Mutating a minibinder against Cedecea davisae pyrimidine/purine nucleoside phosphorylase

The binder covers a patch of strands and adjoining loops on the pyrimidine/purine nucleoside phosphorylase of Cedecea davisae, where aromatic and aliphatic side chains lie among charged ones. It is a 94-residue minibinder that meets this surface with its second and third helices.

Target sequence: MSELFIFEGTHIFFDGKVVLRDFYQKDIKVTMGFMAKGEFKWLAEKTERFFILSGRADFIVGSDVISAYPQSEIIIPEGSVFSVQVSEPLDYRCFYG

Starting design: SRFRRFMRRAHREVERLLREAAAEEGPDEEVRRHMEQIVRTVRRVGELADNAEDAVQIIQNFVAYKGQSGKISRRAARAIRARLRRLLREYLAQ

Folding the sequences together gives this model.
């Protein structure tokens, strides 16, 4: 059954190691994302709420280290620079705002 | 410091390229808003990043995302990313 998702696009970074697939559900942006093993650095323009589906990583915000594992949840505050150190390929959903 | 000078130069160059893009592409309120966000992001990253390589990676990802999403023109995004890459290479060679 067709859901009312509006697909926005696919964004590829780091030569294919990071793949973001964006869509909207009821005016809320959701990214279905993948990060391969590696280290990736970002800025959170808006608060980002990560729901981890599989894999393992450390999210580093300033001096804070937050472990990511299946079914865990990580919240990155708006305006934060953060690093994601992926030890096992990470599949996740990210909500913004 | 040398890193602070690099970030000030990066900020000036990004701001210049965005002004040029705005002048060439005409008035668009939404595009201008995203251009202003990029300038604020460069400043914020200069405050928070530990080194030039990290700063450039973060800014380039931010700019690339906006270009791919149509928030700024792909041409403007490419120009900014290319300029930052050149500035970083020069900085690392010193």
């Amino acid at each position: 059954m067709s859901e009312l998702f509006i697909f926005e696009g696919t964004h590829i970074f780091f030569d294919g190691k990071v793949v973001l697939r964006d869509f909207y559900q009821k005016d809320i942006k959701v990214t279905m994302g993948f990060m391969a093993k590696g280290e990736f650095k970002w800025l959170a323009e808006k608060t980002e709420r990560f729901f981890i589906l599989s894999g393992r990583a450390d999210f580093i915000v300033g001096s804070d280290v937050i472990s990511a594992y299946p079914q865990s949840e990580i919240i990155i505050p708006e305006g934060s620079v953060f690093s994601v150190q992926v030890s096992e390929p990470l599949d996740y959903r990210c909500f913004y705002g | 410091s040398r890193f602070r000078r690099f970030m000030r130069r990066a900020h000036r160059e990004v701001e210049r390229l965005l002004r040029e893009a705005a002048a060439e592409e005409g008035p668009d309120e939404e595009v201008r808003r995203h251009m202003e966000q990029i300038v604020r992001t460069v400043r914020r990253v200069g405050e928070l990043a530990d080194n030039a390589e990290d700063a450039v990676q973060i800014i380039q990802n931010f700019v690339a995302y906006k270009g791919q999403s149509g928030k700024i023109s792909r041409r403007a995004a490419r120009a900014i990313r290319a300029r930052l890459r050149r500035l970083l290479r020069e900085y690392l060679a010193q």

All structures here are computed rather than measured, as is every verdict on whether a mutation strengthens, weakens or maintains binding. Each candidate is made from the best design so far, the incumbent, and compared with it. Residues belong to the binder unless assigned to the target.

The first candidate carries D54Y in helix 3, where Asp54 lies against target Lys41 and forms a salt bridge with it. The mutation is predicted to destabilize the complex strongly. No reliable placement of the binder emerges, so the tyrosine's contacts are unknown, but losing the charge pair is a plausible cause.

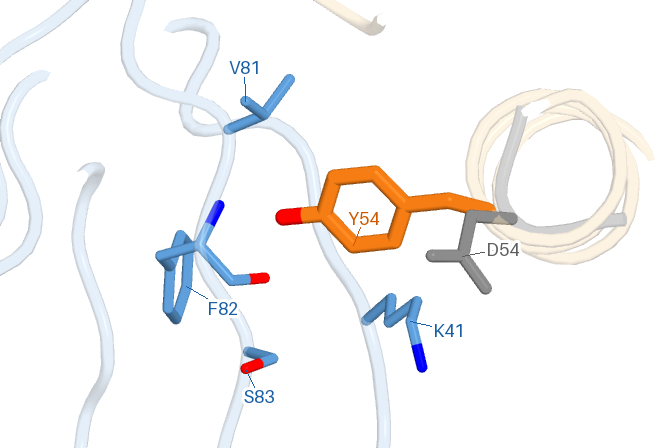
D54Y near target Lys41, Val81, Phe82 and Ser83, with the old side chain gray, the new one orange and target residues blue. In every panel, a dashed line is a polar contact in that particular model; only those that persist from model to model count as bonds in the text.

I58Y/N61Y alters the middle of helix 3. Ile58 rests against target Lys41, Trp42, Leu43 and Val81, while Asn61 touches target Phe13, Phe14 and Trp42 and hydrogen-bonds to the backbone of target Lys41. The predicted effect is negative. Tyr58 loses target Leu43, Tyr61 keeps only the phenylalanines, and nearby Gln57 loses its own bond to the target Lys41 backbone. The rings may be too bulky for a close fit, though neither can be blamed individually.

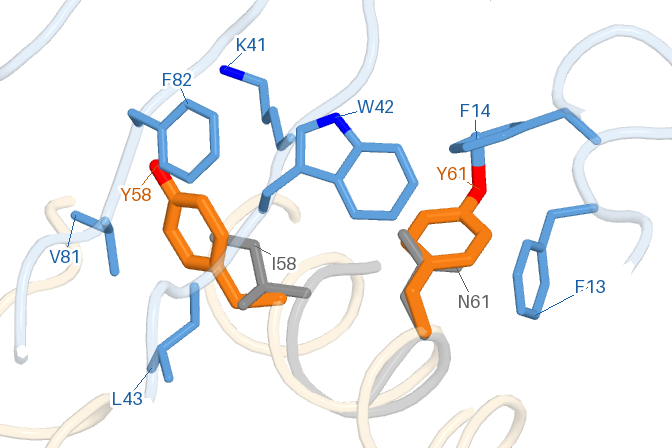
I58Y/N61Y with target Phe13, Phe14, Lys41, Trp42, Leu43 and Val81.

Y65T replaces a helix 3 tyrosine that contacts target His11, Phe13 and Asp22 and hydrogen-bonds to target Asp22 and Lys29. Its predicted effect is strongly negative. Thr65 only grazes target His11 and Phe13. Although threonine also has a hydroxyl, it is probably too short to reach the polar partners or cover the surface under the ring.

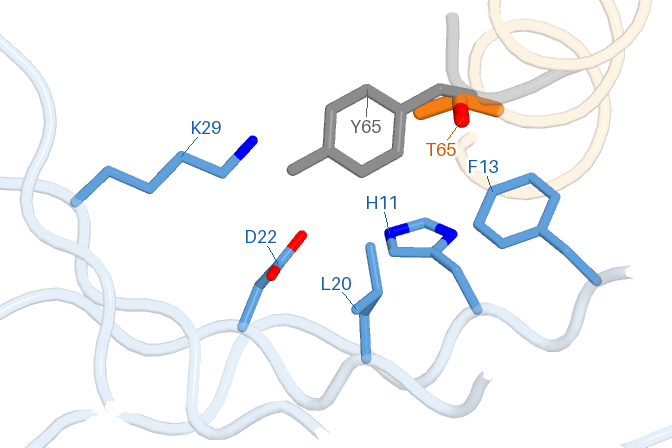
Y65T with target His11, Phe13, Leu20, Asp22 and Lys29.

In helix 2, R44Y changes an arginine that hydrogen-bonds to the backbone of target Gly79. This candidate is predicted to stabilize the complex and becomes the incumbent. Tyr44 keeps that bond and also settles against target Leu43 and Gly79, which suggests a benefit from added packing. Elsewhere, Gln68 gains a bond to the backbone of target Ile12, and Thr41 draws away from target Leu43.

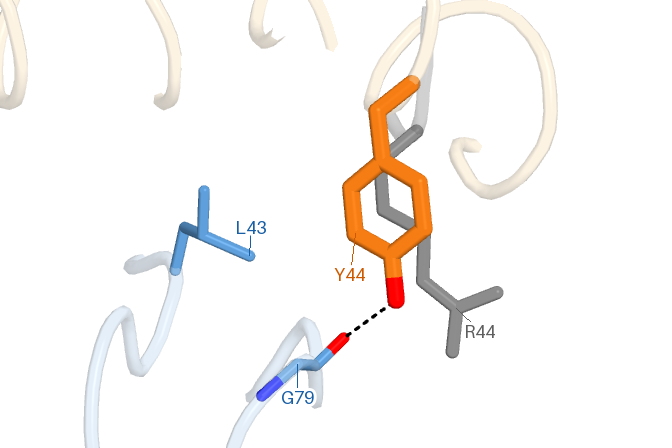
R44Y beside target Leu43 and Gly79.

A64R/Q68R places two arginines late in helix 3. Ala64 only brushes target Phe13, whereas Gln68 lies against target His11 and hydrogen-bonds to it and to the target Ile12 backbone. The pair is predicted to destabilize the complex strongly, and the binder's position becomes uncertain. Crowding or added positive charge could be responsible, but there are no dependable contacts to check.

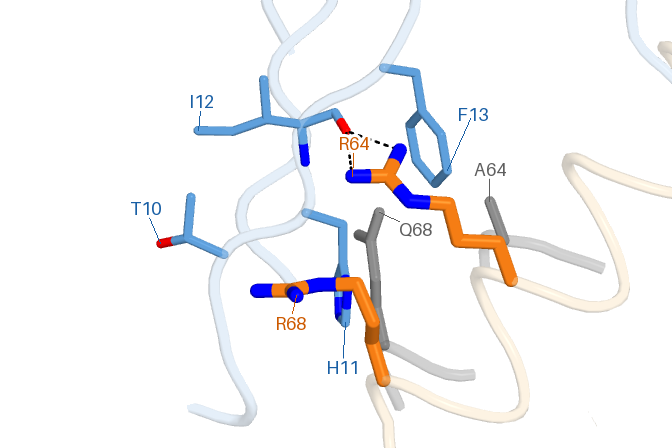
A64R/Q68R along target Thr10, His11, Ile12 and Phe13.

I58W/F62I changes both Ile58, seated among target Lys41, Trp42, Leu43 and Val81, and Phe62, which meets target Leu43 and Glu45 one helical turn later. The predicted effect is large and negative, with no trustworthy bound arrangement. Tryptophan may overfill the space at position 58, as tyrosine may have, but this candidate does not separate the two mutations.

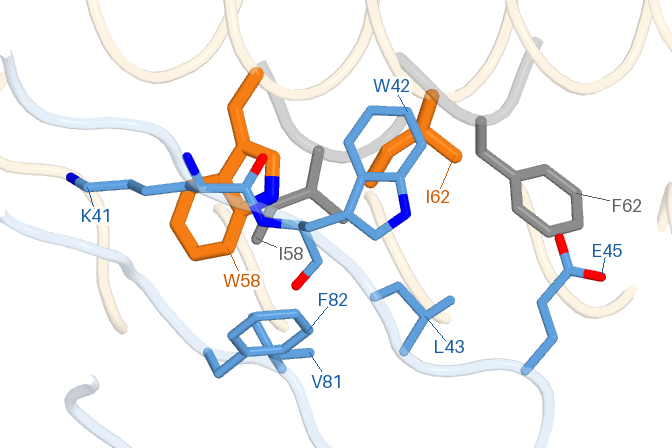
I58W/F62I with target Lys41, Trp42, Leu43, Glu45 and Val81.

F62K exchanges the ring lying against target Leu43 and Glu45 for a flexible, positively charged chain. It is predicted to destabilize the complex strongly. Lys62 forms a salt bridge with target Glu45, Thr41 bonds to the same glutamate, and Lys71 pairs with target Glu8. However, position 62 leaves target Leu43, Gln37 loses its bond to target Glu45, and Tyr44 disengages from target Gly79. In this incumbent, the new polar contacts apparently fail to offset the disturbance around them.

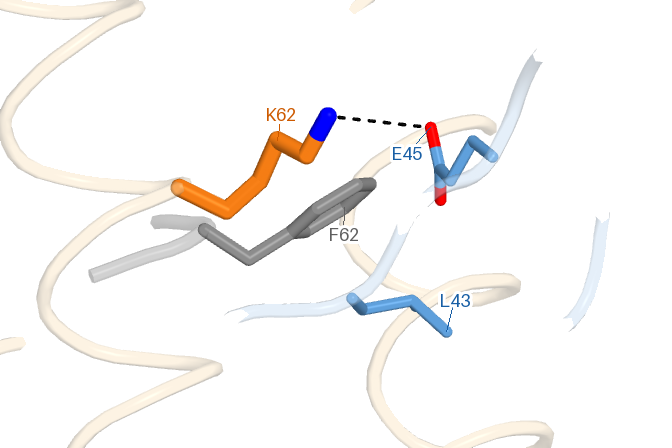
F62K beside target Leu43 and Glu45.

Y44T shortens the helix 2 residue that covers target Leu43 and Gly79 and bonds to the latter's backbone. The predicted effect is strongly negative. Thr44 scarcely reaches either partner, and although Thr41 returns to target Leu43, the bonds from Gln37 to target Glu45 and from Gln68 to target Ile12 disappear. Position 44 seems to need reach, which arginine and tyrosine both supply.

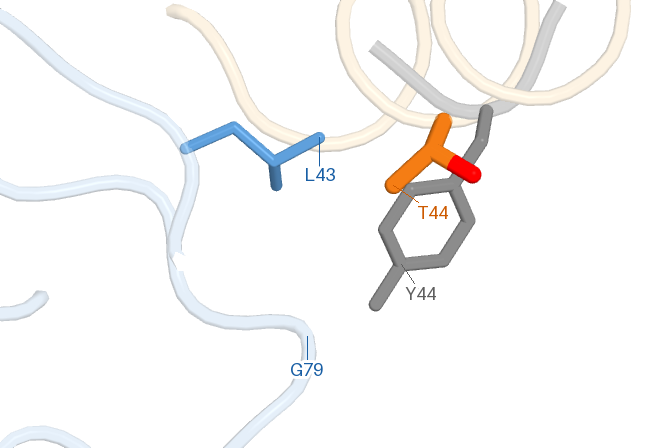
Y44T beside target Leu43 and Gly79.

D54R/I58E reverses the charge paired with target Lys41 and puts an acid where Ile58 contacts that lysine and target Trp42, Leu43 and Val81. Together the mutations are predicted to destabilize the complex strongly, and the binder cannot be placed with confidence. Repulsion from the lysine and the cost of burying a carboxylate are both reasonable explanations.

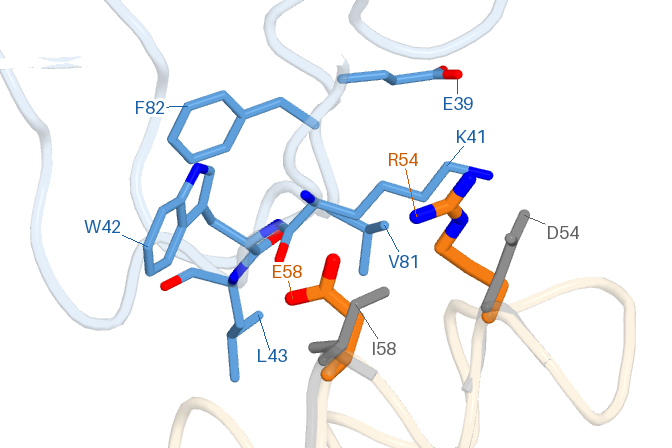
D54R/I58E laid onto the incumbent's pose, with target Glu39, Lys41, Trp42, Leu43 and Val81.

D54T swaps the salt-bridge partner of target Lys41 for a neutral residue of similar size. Here too the predicted effect is strongly negative. Thr54 still touches the lysine but cannot pair with its charge, and Asn61 loses contact with target Phe13. Since small and large neutral replacements both fare poorly, the negative charge probably matters.

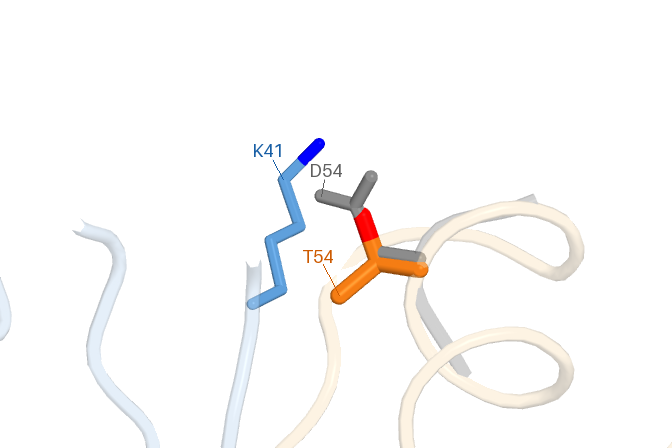
D54T beside target Lys41.

Y44F removes only the hydroxyl from Tyr44, which lies over target Leu43 and Gly79 and bonds to the glycine's backbone. The mutation is predicted to destabilize the complex strongly. Phe44 holds no consistent contact with the target, while Thr41 again meets target Leu43. In this incumbent the hydroxyl appears to help seat the ring, so aromatic bulk alone seems insufficient.

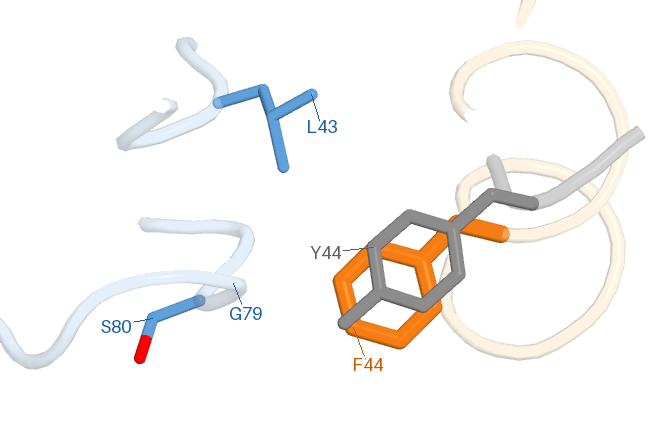
Y44F with target Leu43, Gly79 and Ser80.

T41S trims a methyl group from a helix 2 residue that now makes only glancing contact with target Leu43. The predicted effect is positive, and the new incumbent carries T41S/R44Y. Ser41 touches and hydrogen-bonds to target Glu45, Val45 reaches target Leu43, and Tyr65 reaches target Leu20. Gln37 trades its bond to target Glu45 for packing, Tyr44 loses its bond to target Gly79, and Gln57 has less contact with target Lys41. The smaller residue may let the helices settle in a way that outweighs these losses.

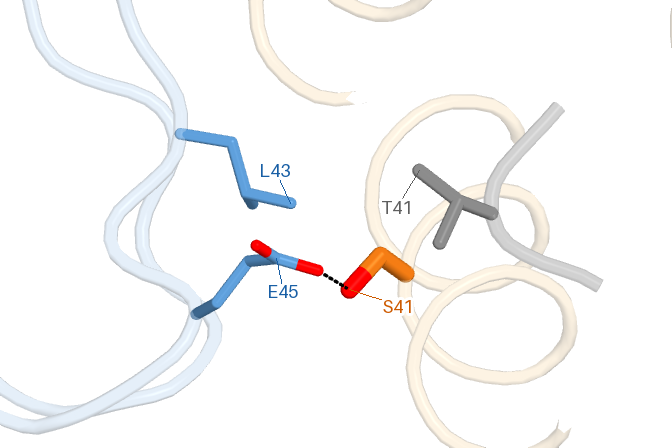
T41S beside target Leu43 and Glu45.

K71F lies in the loop after helix 3, where Lys71 hydrogen-bonds to target Tyr24 in the incumbent. It is predicted to destabilize the complex strongly. Phe71 finds no lasting partner; Phe62 parts from target Glu45 and Tyr65 from target Leu20, although Asn61 gains contact with target Phe14. The ring cannot replace the lysine's hydrogen bond, which may help steady this edge of the interface.

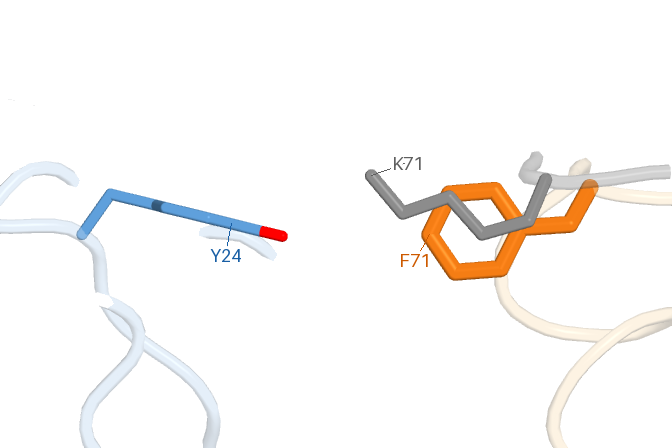
K71F beside target Tyr24.

Q68R, now on its own, replaces the glutamine bonded to target His11. The predicted effect is neutral, and the incumbent stays. Arg68 only skims target Glu8 and His11, so the bond seems dispensable. This points to A64R, or the combination, as the problem in A64R/Q68R, although the incumbent has since changed.

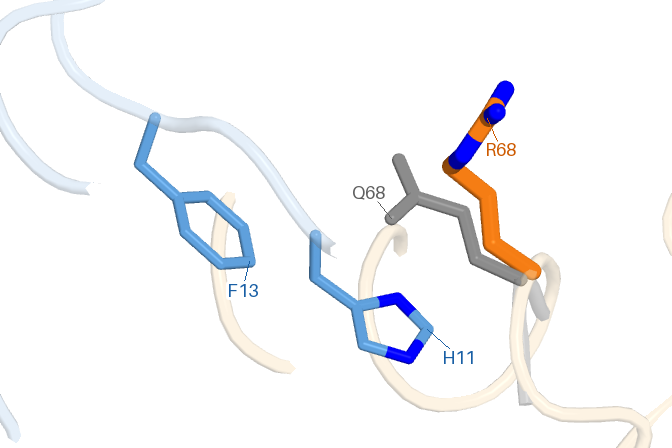
Q68R beside target His11 and Phe13.

L48Q/F62I spans both helices: Leu48 in helix 2 touches target Val81, and Phe62 in helix 3 touches target Leu43 and Glu45. The candidate is predicted to stabilize the complex, and both mutations pass into the incumbent. Gln48 lies along target Ser80 and Val81 and hydrogen-bonds to the backbone of target Gly79 and Val81, while Ile62 meets target Trp42 and Glu45. An amide can both donate and accept hydrogen bonds, which suits exposed strand backbone and may explain the gain, but neither mutation is tested alone.

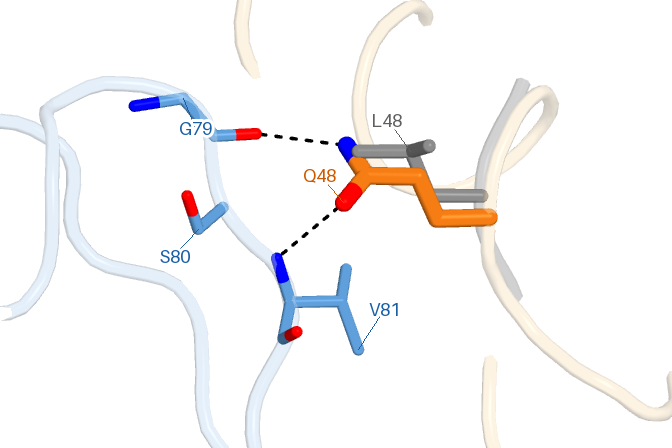
L48Q with target Gly79, Ser80 and Val81.

I62R puts a long cationic chain where Ile62 contacts target Trp42 and Glu45. Predicted stability is essentially unchanged, so isoleucine stays. Arg62 forms a salt bridge with target Glu45 and bonds to the backbone of target Leu43, but it leaves target Trp42, and Ser41 sits less closely against the glutamate. These gains and losses may cancel.

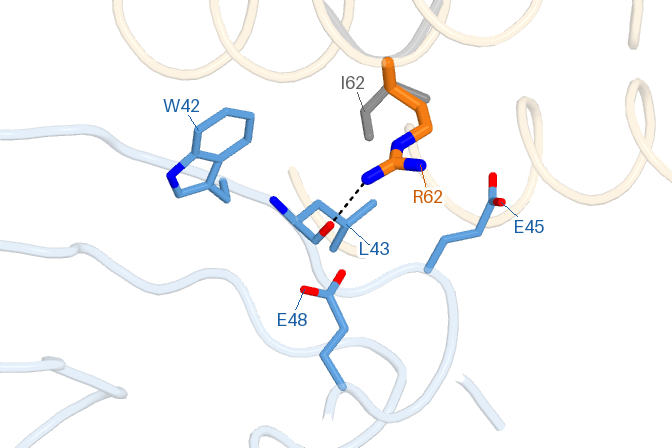
I62R with target Trp42, Leu43, Glu45 and Glu48.

I62V takes one carbon from the same isoleucine beside target Trp42 and Glu45. It is predicted to leave the complex about as stable as before and is not retained. Val62 keeps the glutamate contact and meets target Leu43 in place of the tryptophan, apparently an even exchange.

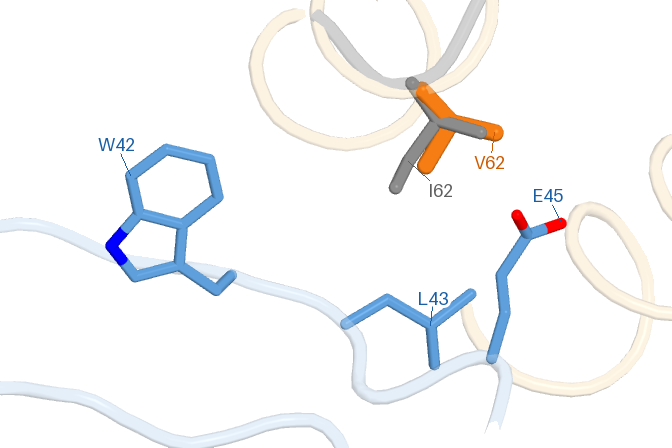
I62V with target Trp42, Leu43 and Glu45.

I62L moves the branch point of the side chain facing target Trp42 and Glu45. The predicted effect is neutral, leaving the incumbent in place. Leu62 touches only the glutamate, and packing is lost between Ser41 and target Glu45 and between Asn61 and target Trp42. Those contacts seem to contribute little here.

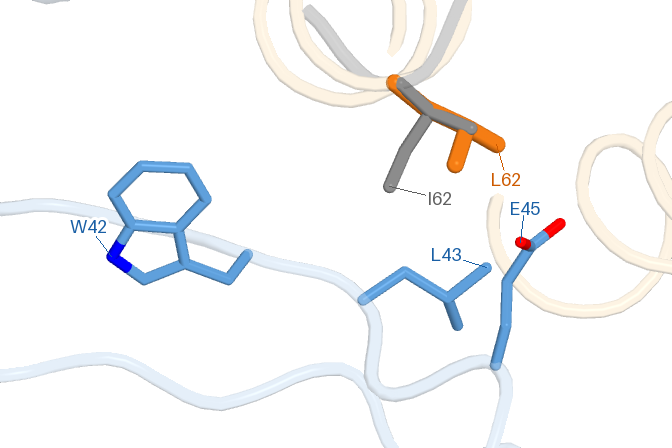
I62L with target Trp42, Leu43 and Glu45.

I62K substitutes lysine for the isoleucine resting against target Trp42 and Glu45. Predicted stability is about the same, and the incumbent stands. Lys62 touches the glutamate without a salt bridge, Ser41 loses its hold on that residue, and Asn61 leaves target Trp42. The contacts do not explain the contrast with F62K. The comparison now starts from isoleucine, and Ser41 and Gln48 may also have made the interface less dependent on position 62.

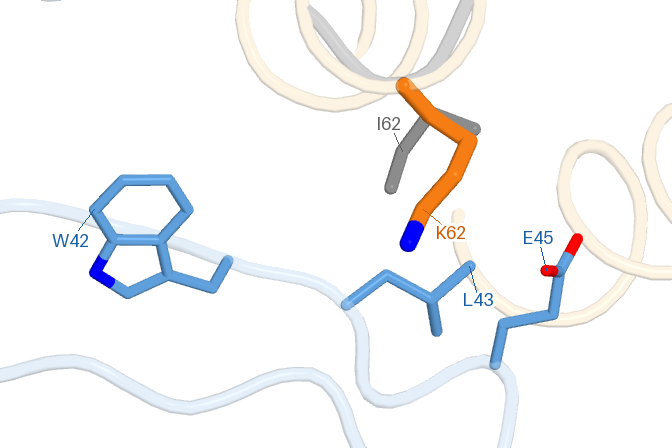
I62K with target Trp42, Leu43 and Glu45.

The best design overall carries T41S/R44Y/L48Q/F62I. Relative to the start, these mutations are predicted to stabilize the complex strongly, and the interface is modelled with confidence.

Final design: SRFRRFMRRAHREVERLLREAAAEEGPDEEVRRHMEQIVRSVRYVGEQADNAEDAVQIIQNIVAYKGQSGKISRRAARAIRARLRRLLREYLAQ

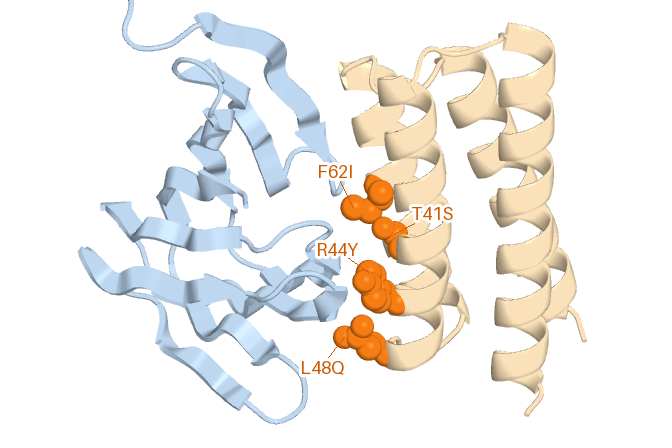
The whole final complex, with the target pale blue, the binder pale orange and side chains that differ from the start as orange spheres.

Against this target, the predictions favor a helix 3 with an acidic Asp54 opposite target Lys41 and with Tyr65 covering target His11 and Phe13 while bonding to target Asp22 and Lys29. Between them, they favor the moderately sized Ile58 and Asn61 against target Trp42 and its neighbors, though that evidence comes only from paired mutations. Gln37, Val45, Gln57 and Lys66 also make modelled contacts but are untested. On helix 2, the preferred residues are a small polar Ser41 near target Glu45, Tyr44 over target Leu43 and Gly79 and, introduced together with Ile62, Gln48 along the backbone of target Gly79 and Val81.

With those in place, position 62 accepts aliphatic or basic side chains, and position 68 tolerates arginine where tested alone. The predictions disfavor removing the charge at 54, shortening either interface tyrosine to threonine, dropping the hydroxyl at 44, and replacing Lys71 with phenylalanine. Less directly, they argue against large rings at 58 and 61, an acid at 58 and arginine at 64.